The starting design is a nanobody directed at an SMI1/KNR4 family protein from Pseudomonadota. All structures and outcomes here are computed rather than measured, so the effects on binding may be mistaken.

Target: MLIDDALRKFVESFQNSGEPLGVMKYSDTKLQADKIDLPLTGEILYFYDHLILEDGPFFGCNPWISIIERNRFKRILEGWDNNPEWKDSYIIFAECNGDVLFCDSSDLKSPVYGSVQMEMYKLTDSLSEFLIIYSKFIEVEQIEFGGDVTDDDFNPKPEYLSRIEEELNKNLSSKLYIDNFMYFFFG

Starting nanobody: QVKLEESGGGSVQAGGSLRLSCAASGHDLRGSMVGWFRQVPGKEREGVARIDIASGFKWYADSVRDRFTISQDNAKNTVYLQMNSLKLEDTAIYYCTLGSFRGYYRGENNRVWGQGTQVTVSS

Structure prediction before any mutation:
């Protein structure tokens, strides 16, 4: 999947996600962005070159993510720069309730990881794969289930989790990545 | 620490209205599910209404559907339960509760409960 197609679908999913907050819009042309100290290359560079982000974009319910704007990179890194396993090429681009989603910009495909309690879990071999998969999660939650994904005990409905796992199996061949996805978002 | 503070309970005649409030502190409600449960002494708690904040999805028990409305005010970090056309059987202690899917596969229970507020409906 090409990064531009993936990014367009990701923006569409934001617009269709129920009660999104902030602004996330796709730009056909490269944005005039302030200088940044982080090494953006490959797909993550395209992501920030073509997304208009304002007022803390936030969407999804279960799972949800908040997108990290360029002007917040240094603040989001506070505390992470003390982790001996953290690499200078890691770019935090989103978070979910304090758990971070980051990619490795040393690879042009910008593979995506999630971190829970400082442990790192690989999710996808590319940013484009992550963006498509998350867009599918929004479709399952909002279109297929109409938002009705929760049981009486505030747990996810089994049929909802089955559909999420089915979408993961369609887009990923690695059982490890599938298990890591489920752990990061539901775990 | 997340804390929930209910208010707005009291006594009302049948057919009247009350508005319960659940204010959260120590936690932004975004990405949460917030709901109301009620309990009559000697009986089990029962769910009344729930809102999944980010999606806007709302659920109501059949016994209160069309009479109760759950809503949110993000600026005040507060969820409301508007109770109209109150009946004698609505008399109970109403509890606000908050939860999320986080920790589900770790076996964690991330439910937070308020202290409860009494609603008494008289004829």
């Amino acid at each position: 999947m090409l990064i531009d197609d993936a990014l367009r679908k990701f923006v569409e999913s934001f617009q269709n996600s129920g009660e999104p907050l902030g602004v996330m819009k796709y730009s056909d042309t490269k944005l005039q962005a302030d200088k940044i100290d982080l090494p953006l290359t490959g797909e993550i560079l395209y992501f920030y070159d073509h997304l208009i982000l304002e007022d803390g974009p936030f969407f999804g319910c279960n799972p949800w993510i908040s997108i990290i704007e360029r002007n917040r990179f240094k603040r989001i890194l506070e505390g992470w720069d003390n982790n001996p396993e953290w690499k200078d090429s890691y770019i935090i681009f989103a978070e979910c309730n304090g758990d971070v989603l980051f990619c490795d910009s040393s690879d042009l495909k910008s593979p995506v990881y999630g971190s829970v309690q400082m442990e790192m879990y690989k999710l996808t071999d590319s940013l484009s794969e992550f963006l498509i998969i998350y867009s599918k999660f929004i479709e399952v939650e909002q279109i297929e289930f109409g938002g009705d994904v929760t049981d009486d005990d505030f747990n996810p409905k089994p049929e909802y989790l089955s559909r999420i796992e089915e979408e993961l199996n369609k887009n990923l061949s690695s059982k490890l990545y599938i298990d890591n996805f489920m752990y990061f978002f539901f775990g | 620490q997340v804390k929930l503070e209910e208010s707005g309970g009291g006594s009302v005649q049948a057919g009247g209205s009350l508005r319960l409030s659940c204010a959260a502190s120590g936690h932004d409600l975004r990405g949460s599910m917030v709901g109301w449960f009620r309990q009559v002494p000697g009986k089990e708690r029962e769910g009344v209404a729930r809102i999944d904040i980010a999606s806007g999805f709302k659920w109501y028990a059949d016994s209160v559907r069309d009479r109760f409305t759950i809503s949110q005010d993000n600026a005040k970090n507060t969820v409301y339960l508007q109770m109209n056309s109150l009946k004698l059987e609505d008399t109970a202690i109403y509890y606000c509760t908050l939860g999320s899917f986080r920790g589900y596969y770790r076996g964690e229970n991330n439910r937070v409960w308020g202290q409860g507020t009494q609603v008494t409906v008289s004829s």

Residues are numbered sequentially along each chain, without an antibody numbering scheme. The nanobody's CDR3 lies along the end of the target chain, where its Tyr104, Tyr105 and Arg106 form backbone hydrogen bonds with target Phe186 and Gly187. CDR2 meets the target around Cys61 and Asp148, while CDR1 reaches target Leu21 and Phe58. This design is the first baseline.

What does R30F+F101L do?

It ranks worse. Binder Phe30 touches the same target residues as the arginine, Leu21 and Phe58. In CDR3, the smaller Leu101 no longer reaches target Val149 and Tyr160, a possible cost despite new polar contacts from CDR2.

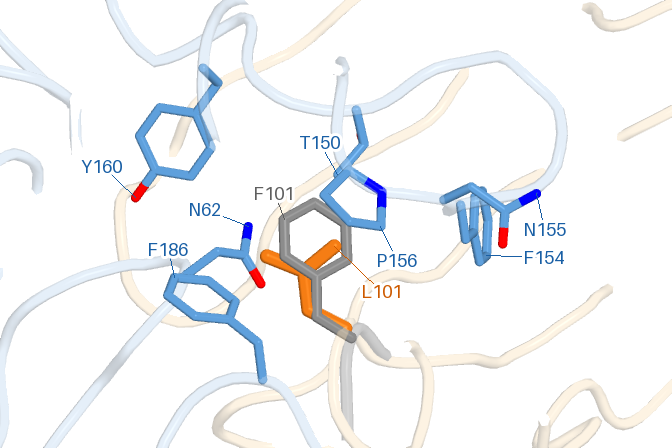
F101L beside target Asn62, Tyr160 and Phe186, with the old side chain gray, the new one orange and the target blue. Here and below, any dashes link polar atoms that lie close in one sampled model; the text counts only contacts that most of the models share.

How does G35F+R102Y+Y105F fare?

Far worse, with no reliable placement on the target. Binder Arg102 had a salt bridge to target Asp99, which tyrosine cannot supply. Binder Tyr105 also loses its hydroxyl, and position 35 gains bulk near target Phe154, so the cause is unresolved.

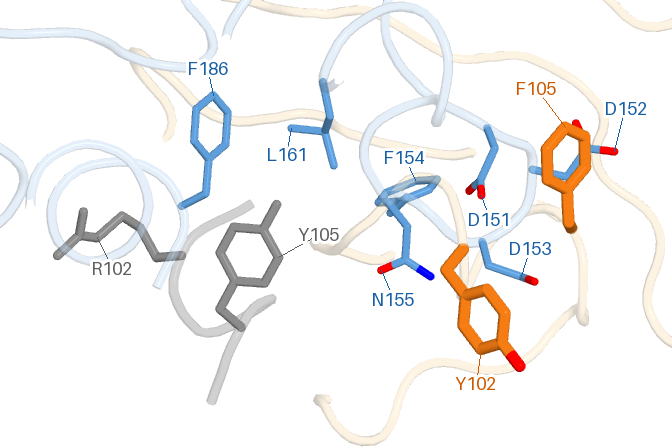
R102Y and Y105F laid onto the baseline pose, with target Phe154, Leu161 and Phe186.

What about G31S+F57G+Y104H?

This ranks far worse, and its binding position is uncertain. Glycine removes the CDR2 ring that rested against target Gly147 and Asp148. Histidine offers a smaller, more polar surface where binder Tyr104 met target Pro156 and Leu161. Either could matter, as could the added CDR1 serine.

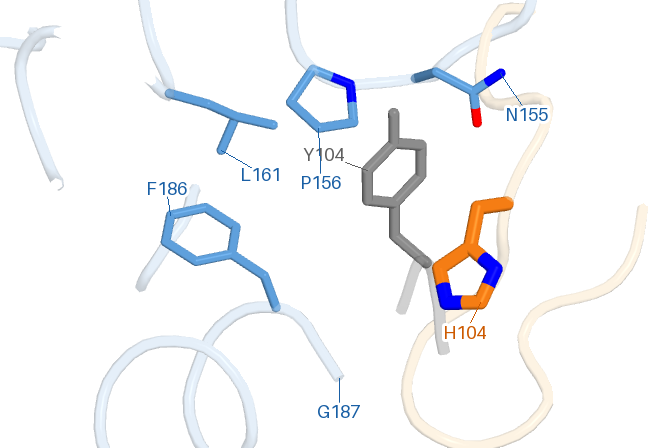
Y104H laid onto the baseline pose, near target Pro156, Leu161 and Phe186.

Where does H27Y+S55D+R111K land?

Far below the baseline. Binder Tyr27 and Asp55 gain hydrogen bonds to target Asn97 and Gln142, respectively, but the aspartate sits near target Glu141, where like charges probably repel. Binder Lys111 lacks the arginine's bond to the target Asp153 backbone, and binder Ala54 loses its backbone bond to target Glu19.

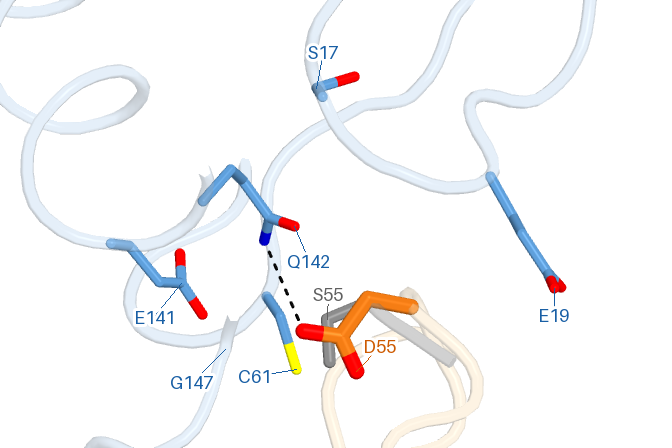
S55D among target Cys61, Glu141 and Gln142.

What follows from R50S+S100W+G103D?

The design ranks far worse and finds no dependable pose. Serine gives up the long side chain that binder Arg50 laid against target Thr150 and Phe154. The CDR3 edits add bulk and charge where small residues only grazed the target, possibly disturbing the loop.

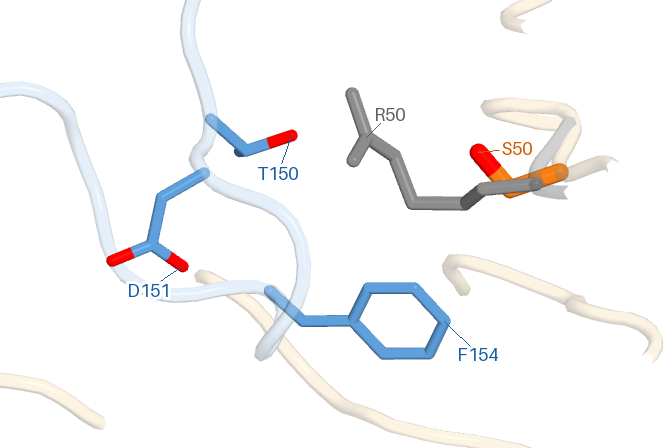
R50S near target Thr150, Asp151 and Phe154.

How does Y105E+R106T compare?

It ranks far worse, with no trustworthy pose. Binder Tyr105 covered target Met182 and Phe186, a nonpolar surface poorly suited to glutamate. Threonine also has much less reach than binder Arg106, which lay against target Tyr183.

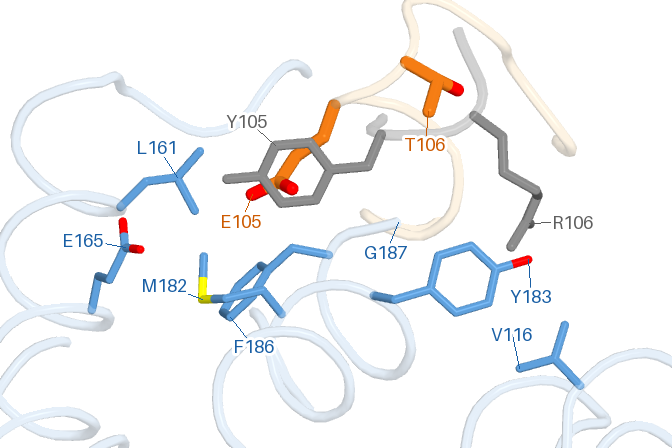
Y105E and R106T near target Met182, Tyr183 and Phe186.

And Y105W+R106G, at the same positions?

Again the ranking is far worse and the placement unclear. Tryptophan keeps the binder's position 105 aromatic but needs more room. Glycine removes the side chain that met target Tyr183 and may loosen the backbone that bonded to target Gly187.

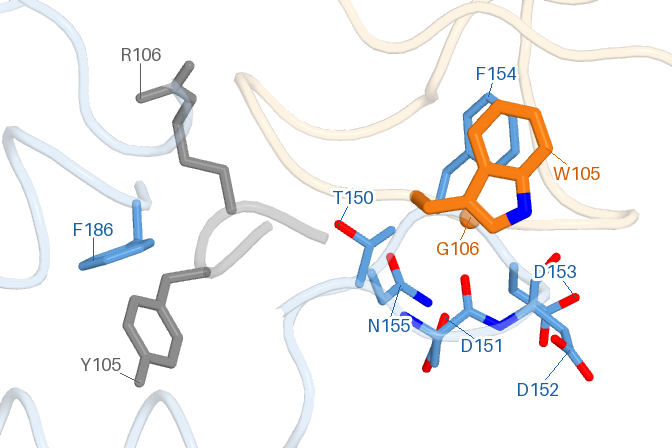
Y105W and R106G laid onto the baseline pose, with target Phe154, Asn155 and Phe186.

What happens with Y104F+Y105T?

It too ranks far worse, without a convincing pose. Binder position 104 loses only a hydroxyl, while 105 trades its ring against target Met182 and Phe186 for a short, branched side chain. Every replacement of binder Tyr105 so far has accompanied a large drop, though always alongside other edits.

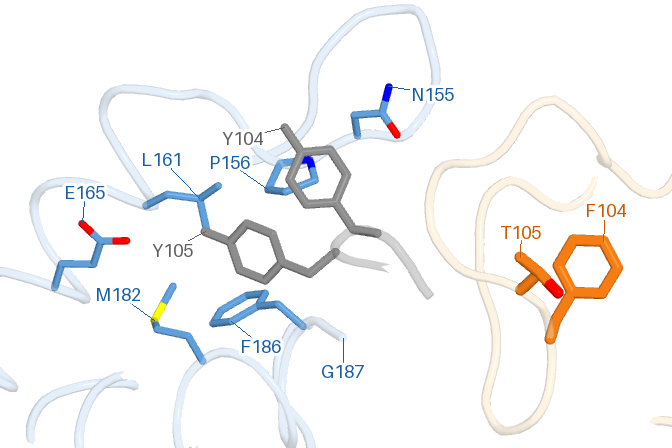
Y104F and Y105T laid onto the baseline pose, near target Pro156, Met182 and Phe186.

What does A54G+F57Y bring?

It ranks better and becomes the baseline. Binder Tyr57 keeps the ring against target Gly147 and Asp148 and adds a hydrogen bond to Asp148, a plausible source of the gain. Binder Gly54 gives up contact with target Cys61 but retains the backbone bond to Glu19. Neither edit is tested alone.

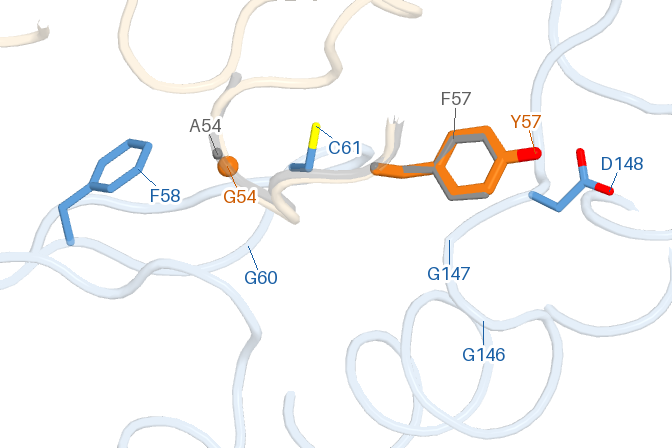
A54G and F57Y near target Cys61, Gly147 and Asp148.

How does G31F+V34L+G35W turn out?

Worse than the new baseline. Large rings replace glycines that hardly met the target: binder Phe31 reaches target Gly56, Phe58 and Ser66, and binder Trp35 reaches target Phe154, while Leu34 makes no lasting contact. The nanobody shifts, however, and its Arg30 leaves target Leu21 and Phe58. The added bulk seems to displace existing contacts.

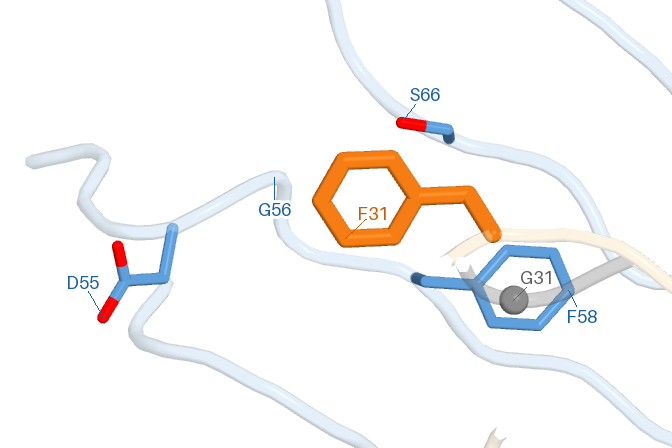
G31F near target Gly56, Phe58 and Ser66, with the old binder laid onto the new pose.

What comes of D52F+R106Y+R111T?

A far worse ranking, with no clear binding position. The binder loses arginines that hydrogen-bonded to the backbone of target Gly187 and Asp153, and gains a bulky CDR2 ring near target Cys61 and Thr150. Lost bonds and crowding are both plausible causes.

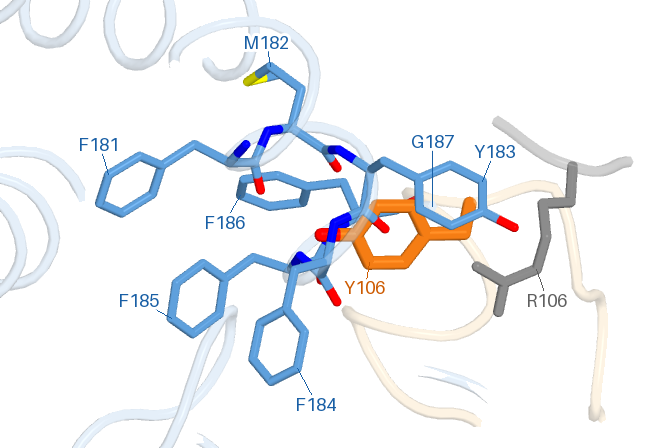
R106Y laid onto the baseline pose, near target Tyr183 and Gly187.

Where does R30F+K58R+F101L rank?

It ranks better, and all these edits carry forward. Binder Phe30 now extends beyond target Leu21 and Phe58 to Phe59 and Trp64, a hydrophobic patch suited to its ring. Binder Arg58 forms a salt bridge with target Glu19, where lysine had no stable contact. Binder Leu101 still touches target Pro156 and Phe186, though it covers less than phenylalanine did. R30F+F101L ranked worse earlier, so the difference may come from K58R, the inherited CDR2 edits, or both.

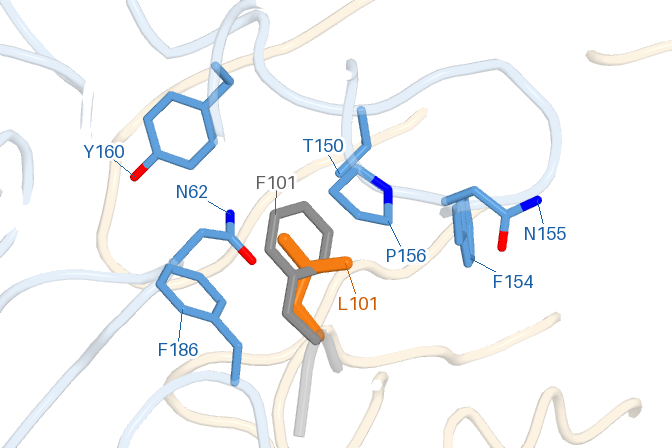
F101L among target Asn62, Thr150, Pro156 and Phe186.

What is the effect of F30S+G54A+G103N?

The design ranks far worse and cannot be placed reliably. Serine removes the binder's ring from the patch around target Phe58 and Trp64. Alanine at 54 was tolerated in the starting design, making the lost ring or the new CDR3 asparagine near target Phe186 likelier explanations.

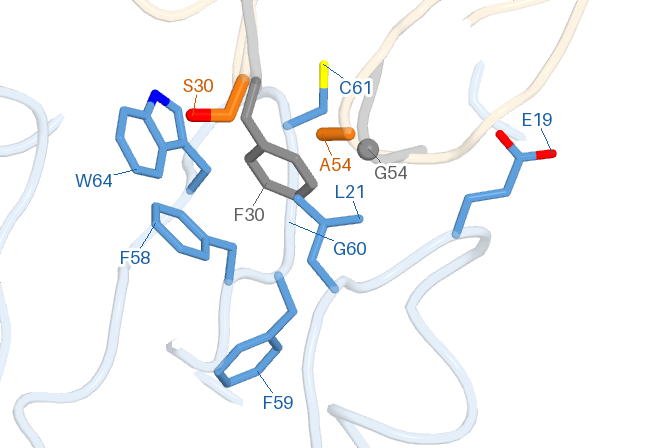
F30S and G54A laid onto the baseline pose, near target Glu19, Phe58 and Trp64.

How about F30L+G35V+G103F?

This ranks far worse. Binder Leu30 keeps target Leu21 and Phe58 but misses Phe59 and Trp64, while binder Val35 and Phe103 only skim the target. The pose moves, and the binder's Tyr104 and Tyr105 lose their backbone bonds to the end of the target chain. Glycine at 103 may be needed to shape this loop.

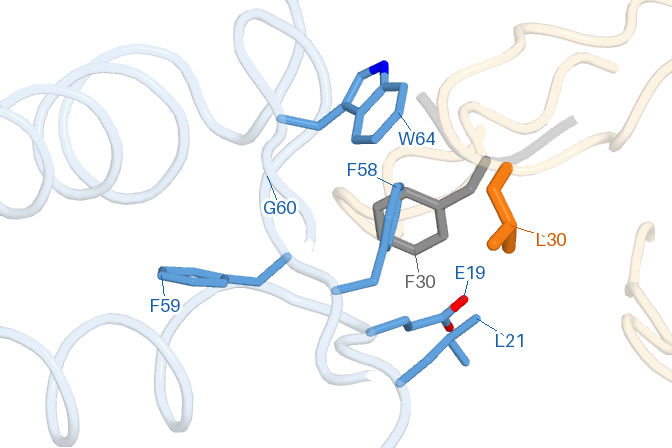
F30L beside target Leu21, Phe58, Phe59 and Trp64.

What does D28T+W59R change?

The ranking is better, making this the baseline. Binder Asp28 only brushed target Phe58, whereas the uncharged threonine rests against target Trp64. Binder Trp59 had no consistent partner, and arginine there forms a salt bridge with target Asp152. Both contacts make chemical sense, but their contributions cannot be separated.

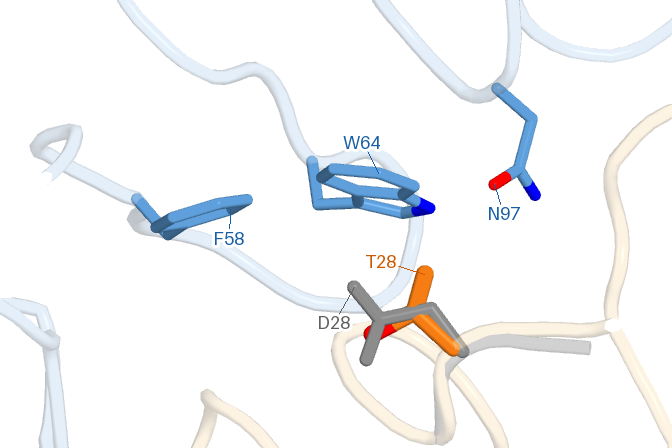
D28T near target Phe58, Trp64 and Asn97.

How does I53L+L101Y do?

It ranks far worse. Binder Tyr101 keeps the leucine's contacts and adds hydrogen bonds to target Asn62, while binder position 53 still only grazes target Gly60 and Cys61. Binder Phe30 loses target Trp64, but the contacts do not readily explain so large a drop.

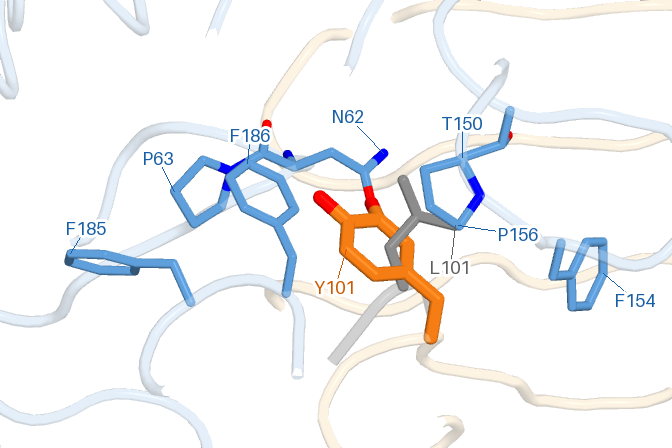
L101Y among target Asn62, Thr150, Pro156 and Phe186.

What results from L101P+R102F?

The design falls far below the baseline. Binder Pro101 loses target Thr150 and Phe186 and may constrain the loop. Binder Phe102 touches target Cys96 and Asn97 but lacks the arginine's salt bridge to target Asp99 and hydrogen bond to the Phe184 backbone. Binder Arg106 pairs with Asp99 instead, apparently without making up the loss.

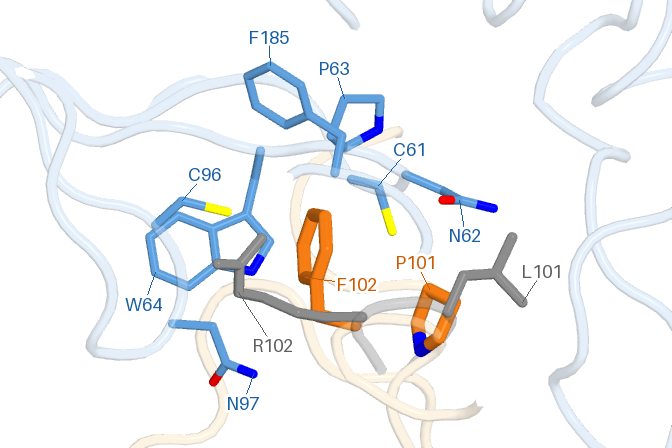
L101P and R102F near target Asn62, Cys96 and Asn97.

The best design overall carries D28T+R30F+A54G+F57Y+K58R+W59R+F101L. It ranks far better than the start, and its interface is predicted with confidence.

Final nanobody: QVKLEESGGGSVQAGGSLRLSCAASGHTLFGSMVGWFRQVPGKEREGVARIDIGSGYRRYADSVRDRFTISQDNAKNTVYLQMNSLKLEDTAIYYCTLGSLRGYYRGENNRVWGQGTQVTVSS

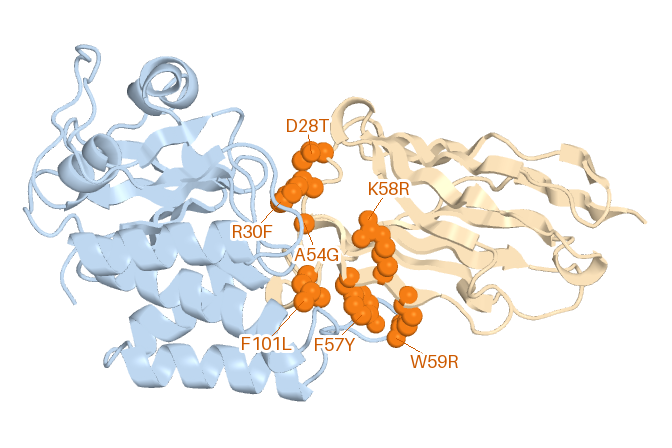
The final complex, with the target pale blue, the binder pale orange and side chains that differ from the start as orange spheres.

The predictions favor a binder that preserves CDR3's backbone bonds to target Phe186 and Gly187, with tyrosines at binder positions 104 and 105 and arginine at 106. They also favor binder Arg102 against target Asp99, a nonpolar leucine or phenylalanine at 101, and Met33, Arg50 and Arg111 around target Phe154.

Around that core, the favored binder places Thr28 and the ring of Phe30 on the hydrophobic patch at target Trp64. Its CDR2 complements acidic target residues, with Tyr57 at Asp148, Arg58 at Glu19 and Arg59 at Asp152, while binder Gly54 keeps its backbone bond to target Glu19.

The predictions disfavor replacing binder glycines 31, 35 and 103, putting negative charge near target Glu141, substituting tyrosine or proline at binder position 101, and altering binder residues 102 to 106. Since every design combines edits, these preferences rest on combinations, and no single position's effect is established.